Binder Design Against an OmpH Family Outer Membrane Protein: Trials and Results

The target is an OmpH family outer membrane protein from Bacteria; the sequence shown may be one domain of it.

Target sequence: MRKALVGLAVLGLLLTQNSCTRLKEVWEQPAKEIEKLQKENQKLEKEVTDLRNRLAQSEAEGVVNKVLVSLYDLRHALEKYALENNGTYPTATNINDLQTRLRKYLPENFEVEAVYLERIRSQSKGYIMIASVKGREIVVSNLL

Starting binder, the first incumbent: MSASDEMRRLIRFLFEYSAREGPDGPSAAFTDEIYDLLFELYEELKAGRITYDEAEDRLRAEL

Predicted complex (target, then binder):
């Protein structure tokens, strides 16, 4: 009887100790994993933000370069027009009108969004084009 | 600041001025006389004979 009570008490202590240890492992392990995942999420969010900024900058450079090519096409067309018109440039106050007047000197696929070229003036003595694109300003003129 | 930078600044000023003059935008400020003045001012800026502020004052006087 005494040996059975001691055996039951020791078994009870061992079961309690094992259950407490397993309960600690069960709920402490998720908390550690949550902390690890939170750090990984923070790192990934920073990486995503950095990649988005780099992508946005690359896309902005691409847009700026397209507008710059369009400005060079327009300048070339303006100078060809002047060669055929006694050194005078066409009268235009917006890109749509300028494009129409220069159509035969422009590439067939020529295109530029008007929002980038709101400051345009061309007339007999000269032309000024100011492109505003992605925080950049580009001035093309026969004055320069 | 280079003379070409000063000239770009002067051109921006002219567009801003013309925008204030009415709904047609830059049309009234861009005369043959203004273009001739702009060519002269650029030569003087390149030569260092005038400052930007002097060039702007001369342009304003003709507007």
């Amino acid at each position: 009887m005494r040996k059975a009570l001691v055996g039951l008490a020791v078994l009870g202590l061992l079961l309690t100790q094992n259950s407490c240890t397993r309960l600690k492992e069960v709920w402490e392990q998720p908390a550690k994993e949550i902390e690890k995942l939170q750090k990984e999420n923070q790192k990934l969010e920073k990486e995503v933000t950095d990649l988005r900024n780099r992508l946005a900058q690359s896309e902005a450079e691409g847009v700026v370069n397209k507008v710059l090519v369009s400005l060079y096409d327009l300048r070339h067309a303006l100078e060809k027009y002047a060669l055929e018109n006694n050194g005078t440039y066409p009268t235009a106050t917006n890109i749509n009108d300028l494009q129409t007047r220069l159509r035969k000197y422009l590439p067939e696929n020529f295109e530029v969004e008007a929002v980038y070229l709101e400051r345009i003036r061309s007339q007999s003595k000269g032309y000024i084009m100011i492109a505003s694109v992605k925080g950049r300003e580009i001035v093309v003129s026969n004055l320069l | 600041m280079s003379a070409s930078d000063e000239m770009r600044r002067l051109i921006r000023f002219l567009f801003e001025y013309s925008a204030r003059e009415g709904p047609d935008g830059p049309s009234a400020a861009f005369t043959d006389e203004i273009y001739d003045l702009l060519f002269e001012l650029y030569e003087e800026l390149k030569a260092g004979r005038i400052t930007y502020d002097e060039a702007e004052d001369r342009l304003r006087a003709e507007l």

All structures and binding outcomes below are computed predictions; nothing here has been measured.

Trial 1. The incumbent is the starting binder. What follows from two substitutions made together, methionine in place of Phe30, in a loop, and histidine in place of Phe39, on helix 3? Result: the double variant is much less likely to bind, by the model, and the incumbent stays. Phe30 packs against the target's Arg121, and its backbone hydrogen-bonds to the target's Gln123. Met30 still reaches Arg121 and adds Ile128, but that backbone bond is gone. Phe39 packs on the target's Leu143, where His39 keeps only a marginal contact. A likely reason is that the smaller, more polar histidine suits a leucine poorly, but the trial cannot divide the blame between the two changes.

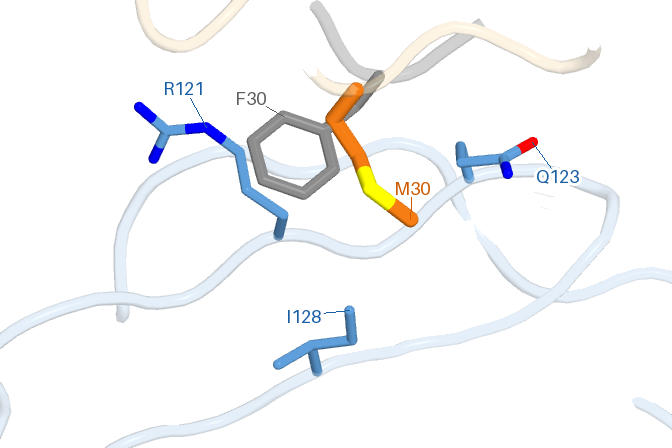
Methionine in place of Phe30, with the old side chain in gray, the new one in orange and the target's Arg121, Gln123 and Ile128 in blue. Each close-up shows one of several predicted models, with close polar atoms joined by dashes; the text counts only contacts that most of the models share.

Trial 2. What does proline do in place of Ala29, on the short helix 2? Result: by the model, this variant is less likely to bind, so it is dropped. Neither Ala29 nor Pro29 has a steady contact with the target. The one recorded change is elsewhere: the binder's Phe15 no longer packs on the target's Ile120. Proline can disturb a helix, but the contacts do not show whether that is the cause here.

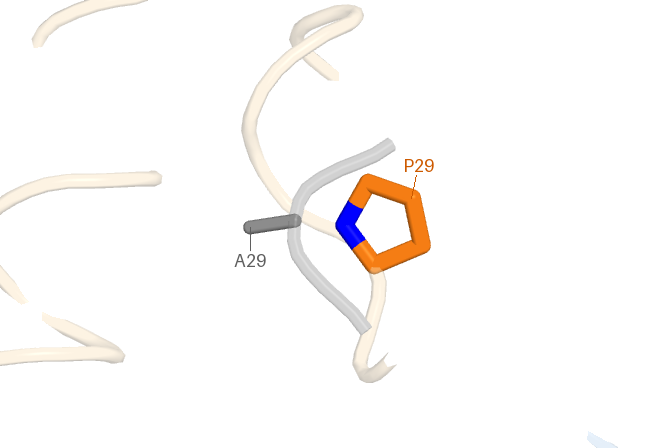
Proline in place of Ala29, with no target residue close enough to be drawn.

Trial 3. What changes with tryptophan in place of Tyr35, on helix 3? Result: the variant is more likely to bind, by the model, and becomes the new incumbent. Tyr35 packs on the target's Gln123, Lys125, Gly126, Ile128 and Leu143. Trp35 keeps all five, adds Tyr127 and gains a hydrogen bond to Gln123. Nearby, the binder's Ile11 now reaches Leu143 and its Phe39 reaches Asn142, while Phe15 loses Ile120. The probable reason is size: the larger aromatic side chain covers more of this mixed surface.

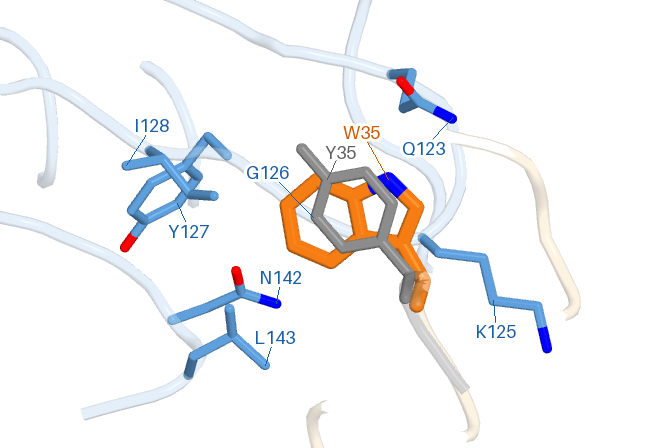
Tryptophan in place of Tyr35, with the target's Gln123, Lys125, Gly126, Tyr127, Ile128, Asn142 and Leu143.

Trial 4. With Trp35 now in the incumbent, what does glutamate do in place of Phe39, on helix 3? Result: the model sees no real difference in how likely the two are to bind, and the incumbent stays. Phe39 packs on the target's Asn142 and Leu143; Glu39 keeps Leu143 and gives up Asn142. The binder's Ile11 also loses its contact with Leu143. It seems that an aromatic side chain is not essential at position 39, since a charged one is tolerated.

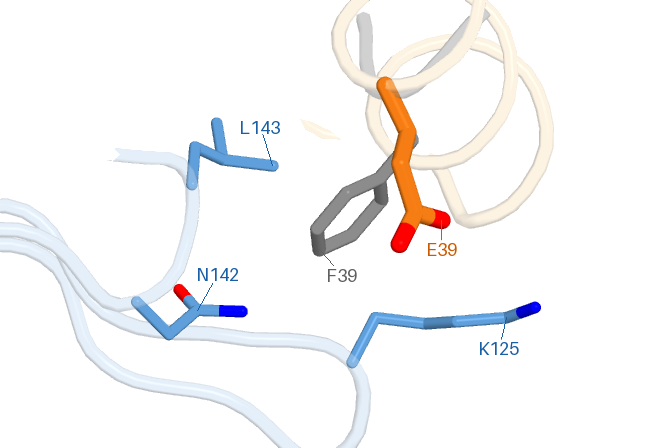
Glutamate in place of Phe39, with the target's Lys125, Asn142 and Leu143.

Trial 5. Proline in place of Ala29 comes up again, this time alongside Trp35. Does the new background matter? Result: the variant is about as likely to bind as the incumbent, by the model, and is not carried forward. As before, neither side chain at position 29 has a steady contact with the target, and no other contact changes. The same substitution counted against the earlier background, and the contacts do not explain the difference.

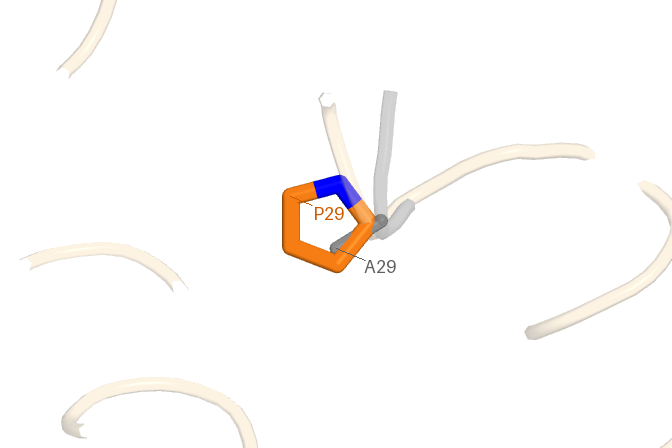
Proline in place of Ala29 in the Trp35 background, with no target residue close enough to be drawn.

Trial 6. What does tyrosine do in place of Phe30, in the loop? Result: binding is much less likely, by the model, and the incumbent stays. Yet Tyr30 keeps the packing on the target's Arg121 and the backbone hydrogen bond to Gln123, and even adds Ile128. Elsewhere, Ile11 and Ser18 of the binder gain contacts, while Trp35 loses its hydrogen bond to Gln123 and Phe39 loses Asn142. These mixed changes do not account for so large a drop.

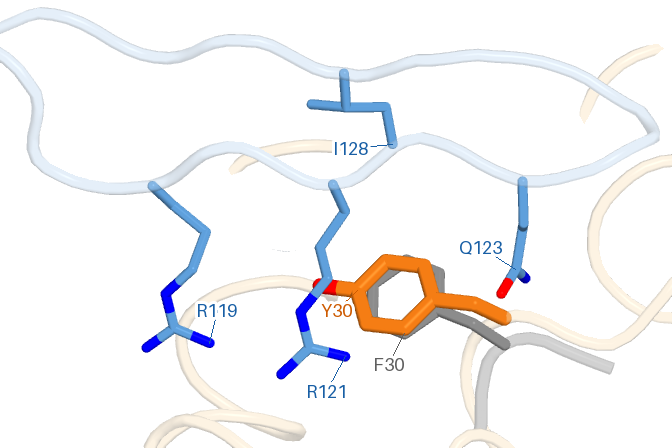
Tyrosine in place of Phe30, with the target's Arg119, Arg121, Gln123 and Ile128.

Trial 7. What does tyrosine do in place of Phe15, on helix 1? Result: the model rates this variant less likely to bind, and it is dropped. Phe15 packs on the target's Arg119, Arg121, Ile128 and Ile130. Tyr15 keeps all but Arg121, to which the binder's Ser27 now hydrogen-bonds. One plausible reason is that tyrosine's added polar group is less at home beside two isoleucines.

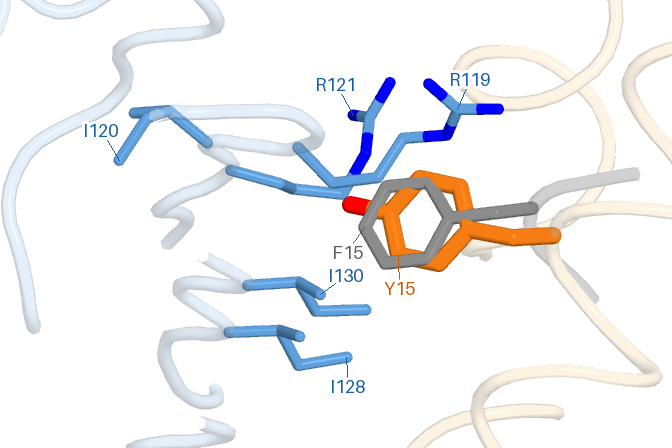
Tyrosine in place of Phe15, with the target's Arg119, Ile120, Arg121, Ile128 and Ile130.

Trial 8. What do two substitutions do together, glutamate in place of Ala19, on helix 1, and alanine in place of Ser27, on helix 2? Result: the pair is more likely to bind, by the model, and becomes the new incumbent. Ala19 has no steady contact with the target, whereas Glu19 forms a salt bridge with the target's Arg119. Position 27 stays at the margin of Arg121 with either residue. The opposite charges at Glu19 and Arg119 offer a natural explanation, but the two changes are not tested apart, so the credit remains shared.

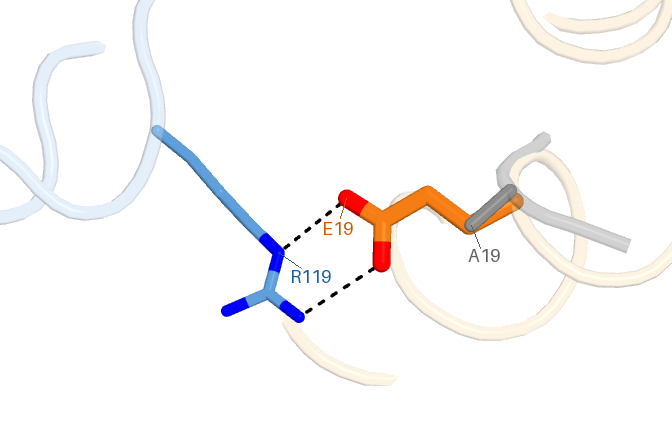
Glutamate in place of Ala19, with the target's Arg119.

Trial 9. The incumbent now carries Glu19, Ala27 and Trp35. What does tryptophan do in place of Ala27, on helix 2? Result: the variant is less likely to bind, by the model, and the incumbent stays. Ala27 only grazes the target's Arg121, while Trp27 packs on Thr91, Thr93 and Arg121. The added contacts do not bring a better prediction, and nothing in them says why.

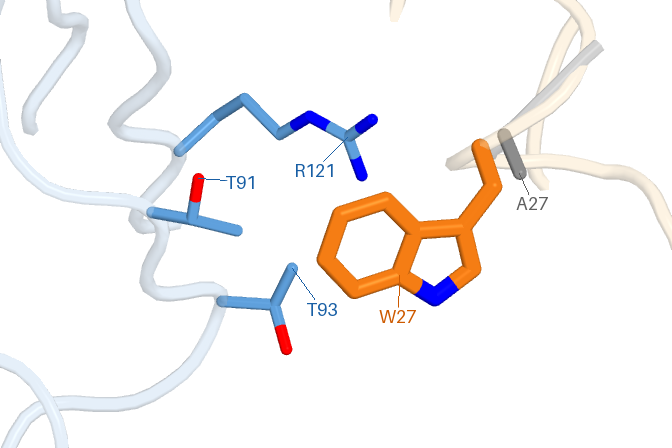
Tryptophan in place of Ala27, with the target's Thr91, Thr93 and Arg121.

Trial 10. What follows from methionine in place of Phe30, in the loop, together with tyrosine in place of Leu38, on helix 3? Result: this pair is much less likely to bind, by the model, and is dropped. In the incumbent, Phe30 packs on the target's Arg121 and its backbone bonds to Gln123, while Leu38 packs on Leu143. For the variant, the model settles on no reliable placement against the target, so there are no new contacts to compare. Neither change can be singled out.

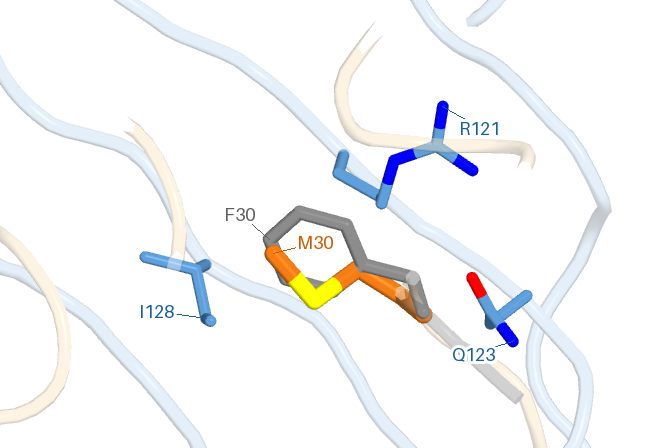
Methionine in place of Phe30, with the variant laid onto the earlier design's pose and the target's Arg121, Gln123 and Ile128 drawn.

Trial 11. What follows from aspartate in place of Glu19, on helix 1, together with leucine in place of Tyr42, on helix 3? Result: binding becomes much less likely, by the model, and the incumbent stays. Glu19 has a salt bridge with the target's Arg119; Asp19 has no steady contact. Tyr42 packs on the target's Leu143 and Leu144, whereas Leu42 keeps Leu143 and swaps Leu144 for Ile128. Aspartate has the same charge but is shorter, which may be why the salt bridge is lost. How much of the drop belongs to position 42 is unknown.

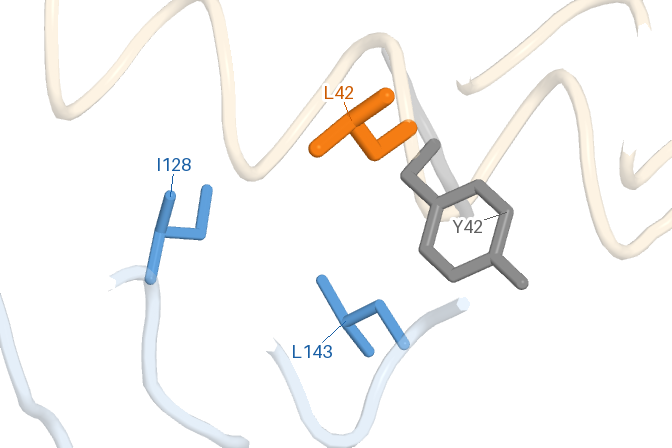
Leucine in place of Tyr42, with the old binder laid onto the new pose and the target's Ile128 and Leu143 drawn.

Trial 12. What follows from lysine in place of Arg12, on helix 1, together with leucine in place of Phe30, in the loop? Result: the pair is neither more nor less likely to bind than the incumbent, to any clear degree, by the model, and is not carried forward. Arg12 forms salt bridges with the target's Glu118 and Glu137, though it also sits near the like-charged Arg119. Lys12 keeps Glu137 and packs on Val139. Leu30 keeps Arg121 and the backbone bond to Gln123, and adds Ile128. The retained positive charge at position 12 probably helps the pair hold level.

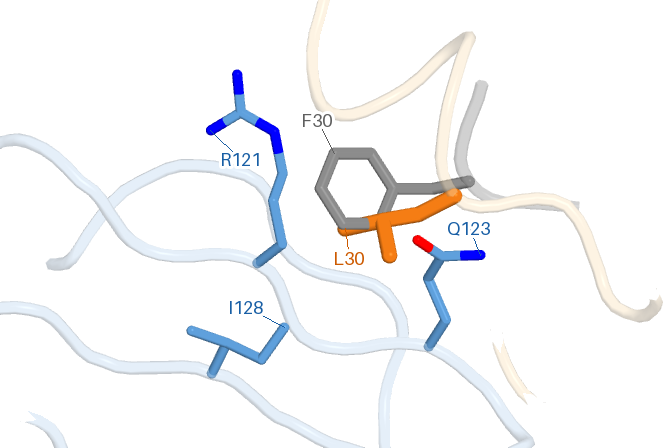
Leucine in place of Phe30, with the target's Arg121, Gln123 and Ile128.

Trial 13. What follows from valine in place of Ile11, on helix 1, together with glutamate in place of Asp36, on helix 3? Result: the model makes this pair much less likely to bind, and the incumbent stays. Ile11 packs on the target's Ile128 and Leu143; Val11 keeps only Ile128, perhaps because it is smaller. Glu36 preserves the salt bridge that Asp36 has with the target's Lys125, and packs on that lysine too. Trp35 also loses its hydrogen bond to Gln123. The trial does not separate the two substitutions.

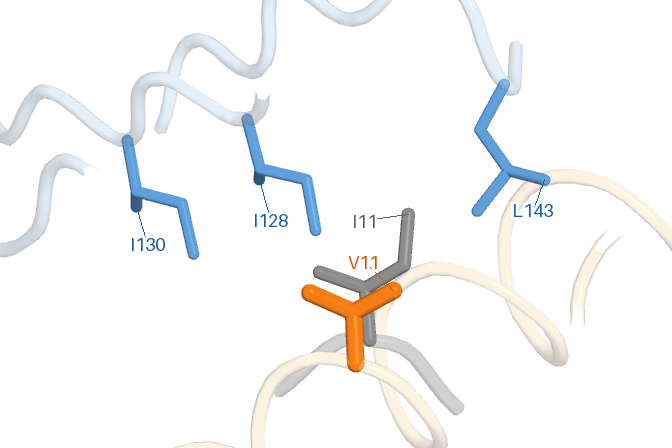
Valine in place of Ile11, with the target's Ile128, Ile130 and Leu143.

Trial 14. What does asparagine do in place of Phe30, in the loop? Result: by the model, the variant is about as likely to bind as the incumbent, which stays. Phe30 packs on the target's Arg121 and bonds to Gln123 through its backbone. Asn30 packs on Thr93, Arg121 and Gln123, and its side chain hydrogen-bonds to the backbone of the target's Ser122. New polar contacts may make up for the lost aromatic ring and for contacts lost on helix 1, where Ile11 and Met7 no longer reach Leu143.

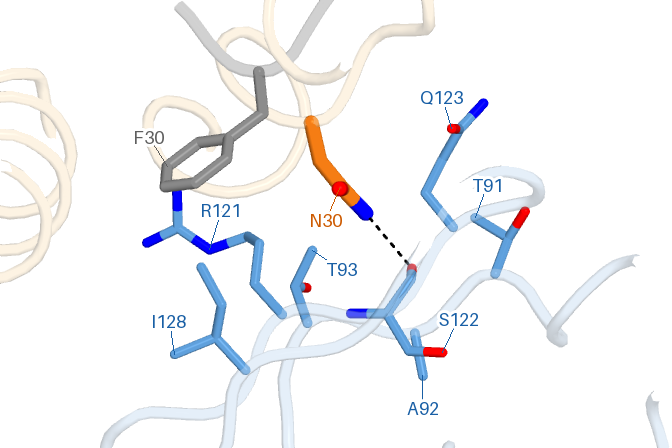
Asparagine in place of Phe30, with the target's Thr91, Ala92, Thr93, Arg121, Ser122, Gln123 and Ile128.

Trial 15. What does alanine do in place of Trp35, on helix 3? Result: the variant is much less likely to bind, by the model, and is dropped. Trp35 packs on six target residues, Gln123, Lys125, Gly126, Tyr127, Ile128 and Leu143, and hydrogen-bonds to Gln123. With Ala35, the model no longer places the binder reliably. Alanine is presumably too small to replace that broad contact.

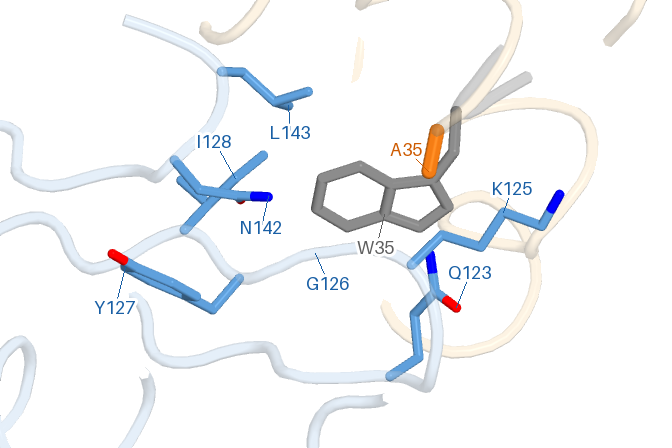
Alanine in place of Trp35, with the target's Gln123, Lys125, Gly126, Tyr127, Ile128, Asn142 and Leu143.

Trial 16. What follows from leucine in place of Trp35, on helix 3, together with threonine in place of Arg49, in a loop? Result: the pair is much less likely to bind, by the model, and the incumbent stays. Leu35 packs only on the target's Gln123 and Lys125, losing the other four partners and the hydrogen bond. Position 49 has no steady contact with the target before or after. Leucine is hydrophobic but smaller than tryptophan and not aromatic, which probably matters here, though the second change leaves some doubt.

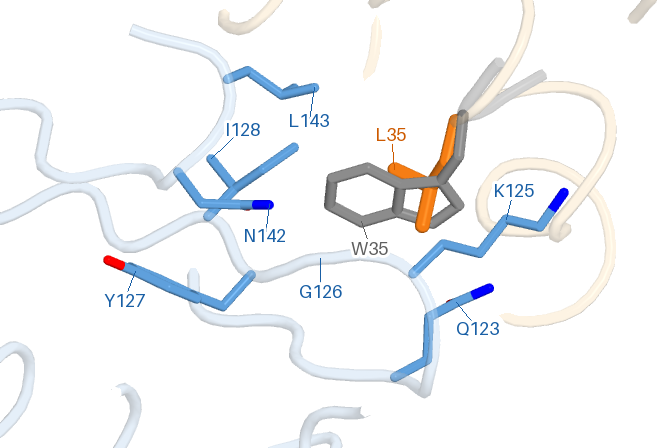
Leucine in place of Trp35, with the target's Gln123, Lys125, Gly126, Tyr127, Ile128, Asn142 and Leu143.

Trial 17. What does glycine do in place of Asp36, on helix 3? Result: the model finds the variant about as likely to bind as the incumbent, so nothing changes. Asp36 has a salt bridge with the target's Lys125, and Gly36 has no steady contact at all. Trp35 also loses its hydrogen bond to Gln123. The salt bridge, it seems, adds little to the prediction.

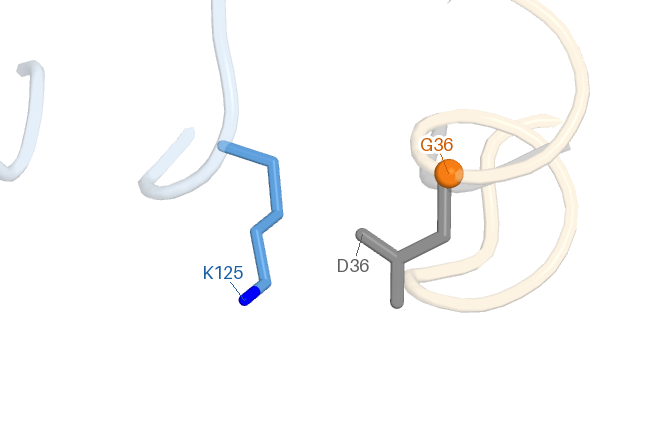
Glycine in place of Asp36, with the target's Lys125.

The best design overall is the incumbent from trial 8, with Glu19, Ala27 and Trp35. It is much more likely to bind than the starting binder, by the model.

Final binder: MSASDEMRRLIRFLFEYSEREGPDGPAAAFTDEIWDLLFELYEELKAGRITYDEAEDRLRAEL

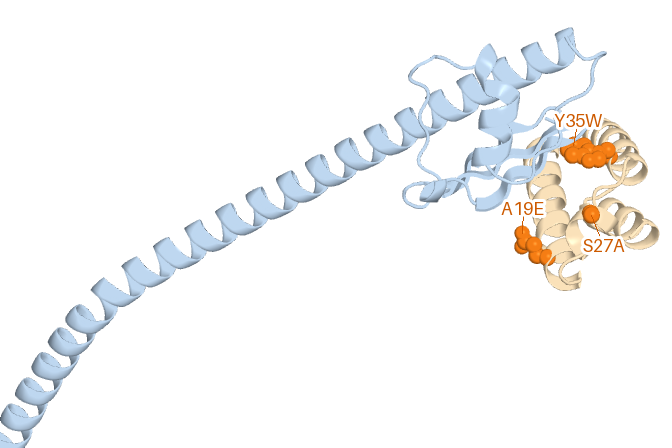
The whole final complex, with the target in pale blue, the binder in pale orange and the side chains that differ from the start as orange spheres.

What does this target want from a binder? The predictions favor a large aromatic side chain at position 35, above all tryptophan, spread over the target's Gln123 to Ile128 stretch and Leu143. Alanine there does badly, and so does leucine, though leucine was tried only with a second change. Position 15 favors phenylalanine over tyrosine, beside Ile128 and Ile130. Glutamate at position 19 suits the target's Arg119, and a positive charge at position 12 suits Glu137; both lessons rest on paired substitutions. Isoleucine at 11 and tyrosine at 42 are the safer choices for the same reason: their replacements failed only in pairs.

Other positions are more forgiving. Position 39 accepts glutamate, and position 36 accepts glycine. Position 30 follows no simple rule: asparagine holds level, as does leucine in a pair, but tyrosine does badly, as does methionine in both its pairs. The predictions advise against shrinking residue 35, adding a polar group at 15, or filling position 27 with tryptophan merely to gain contacts.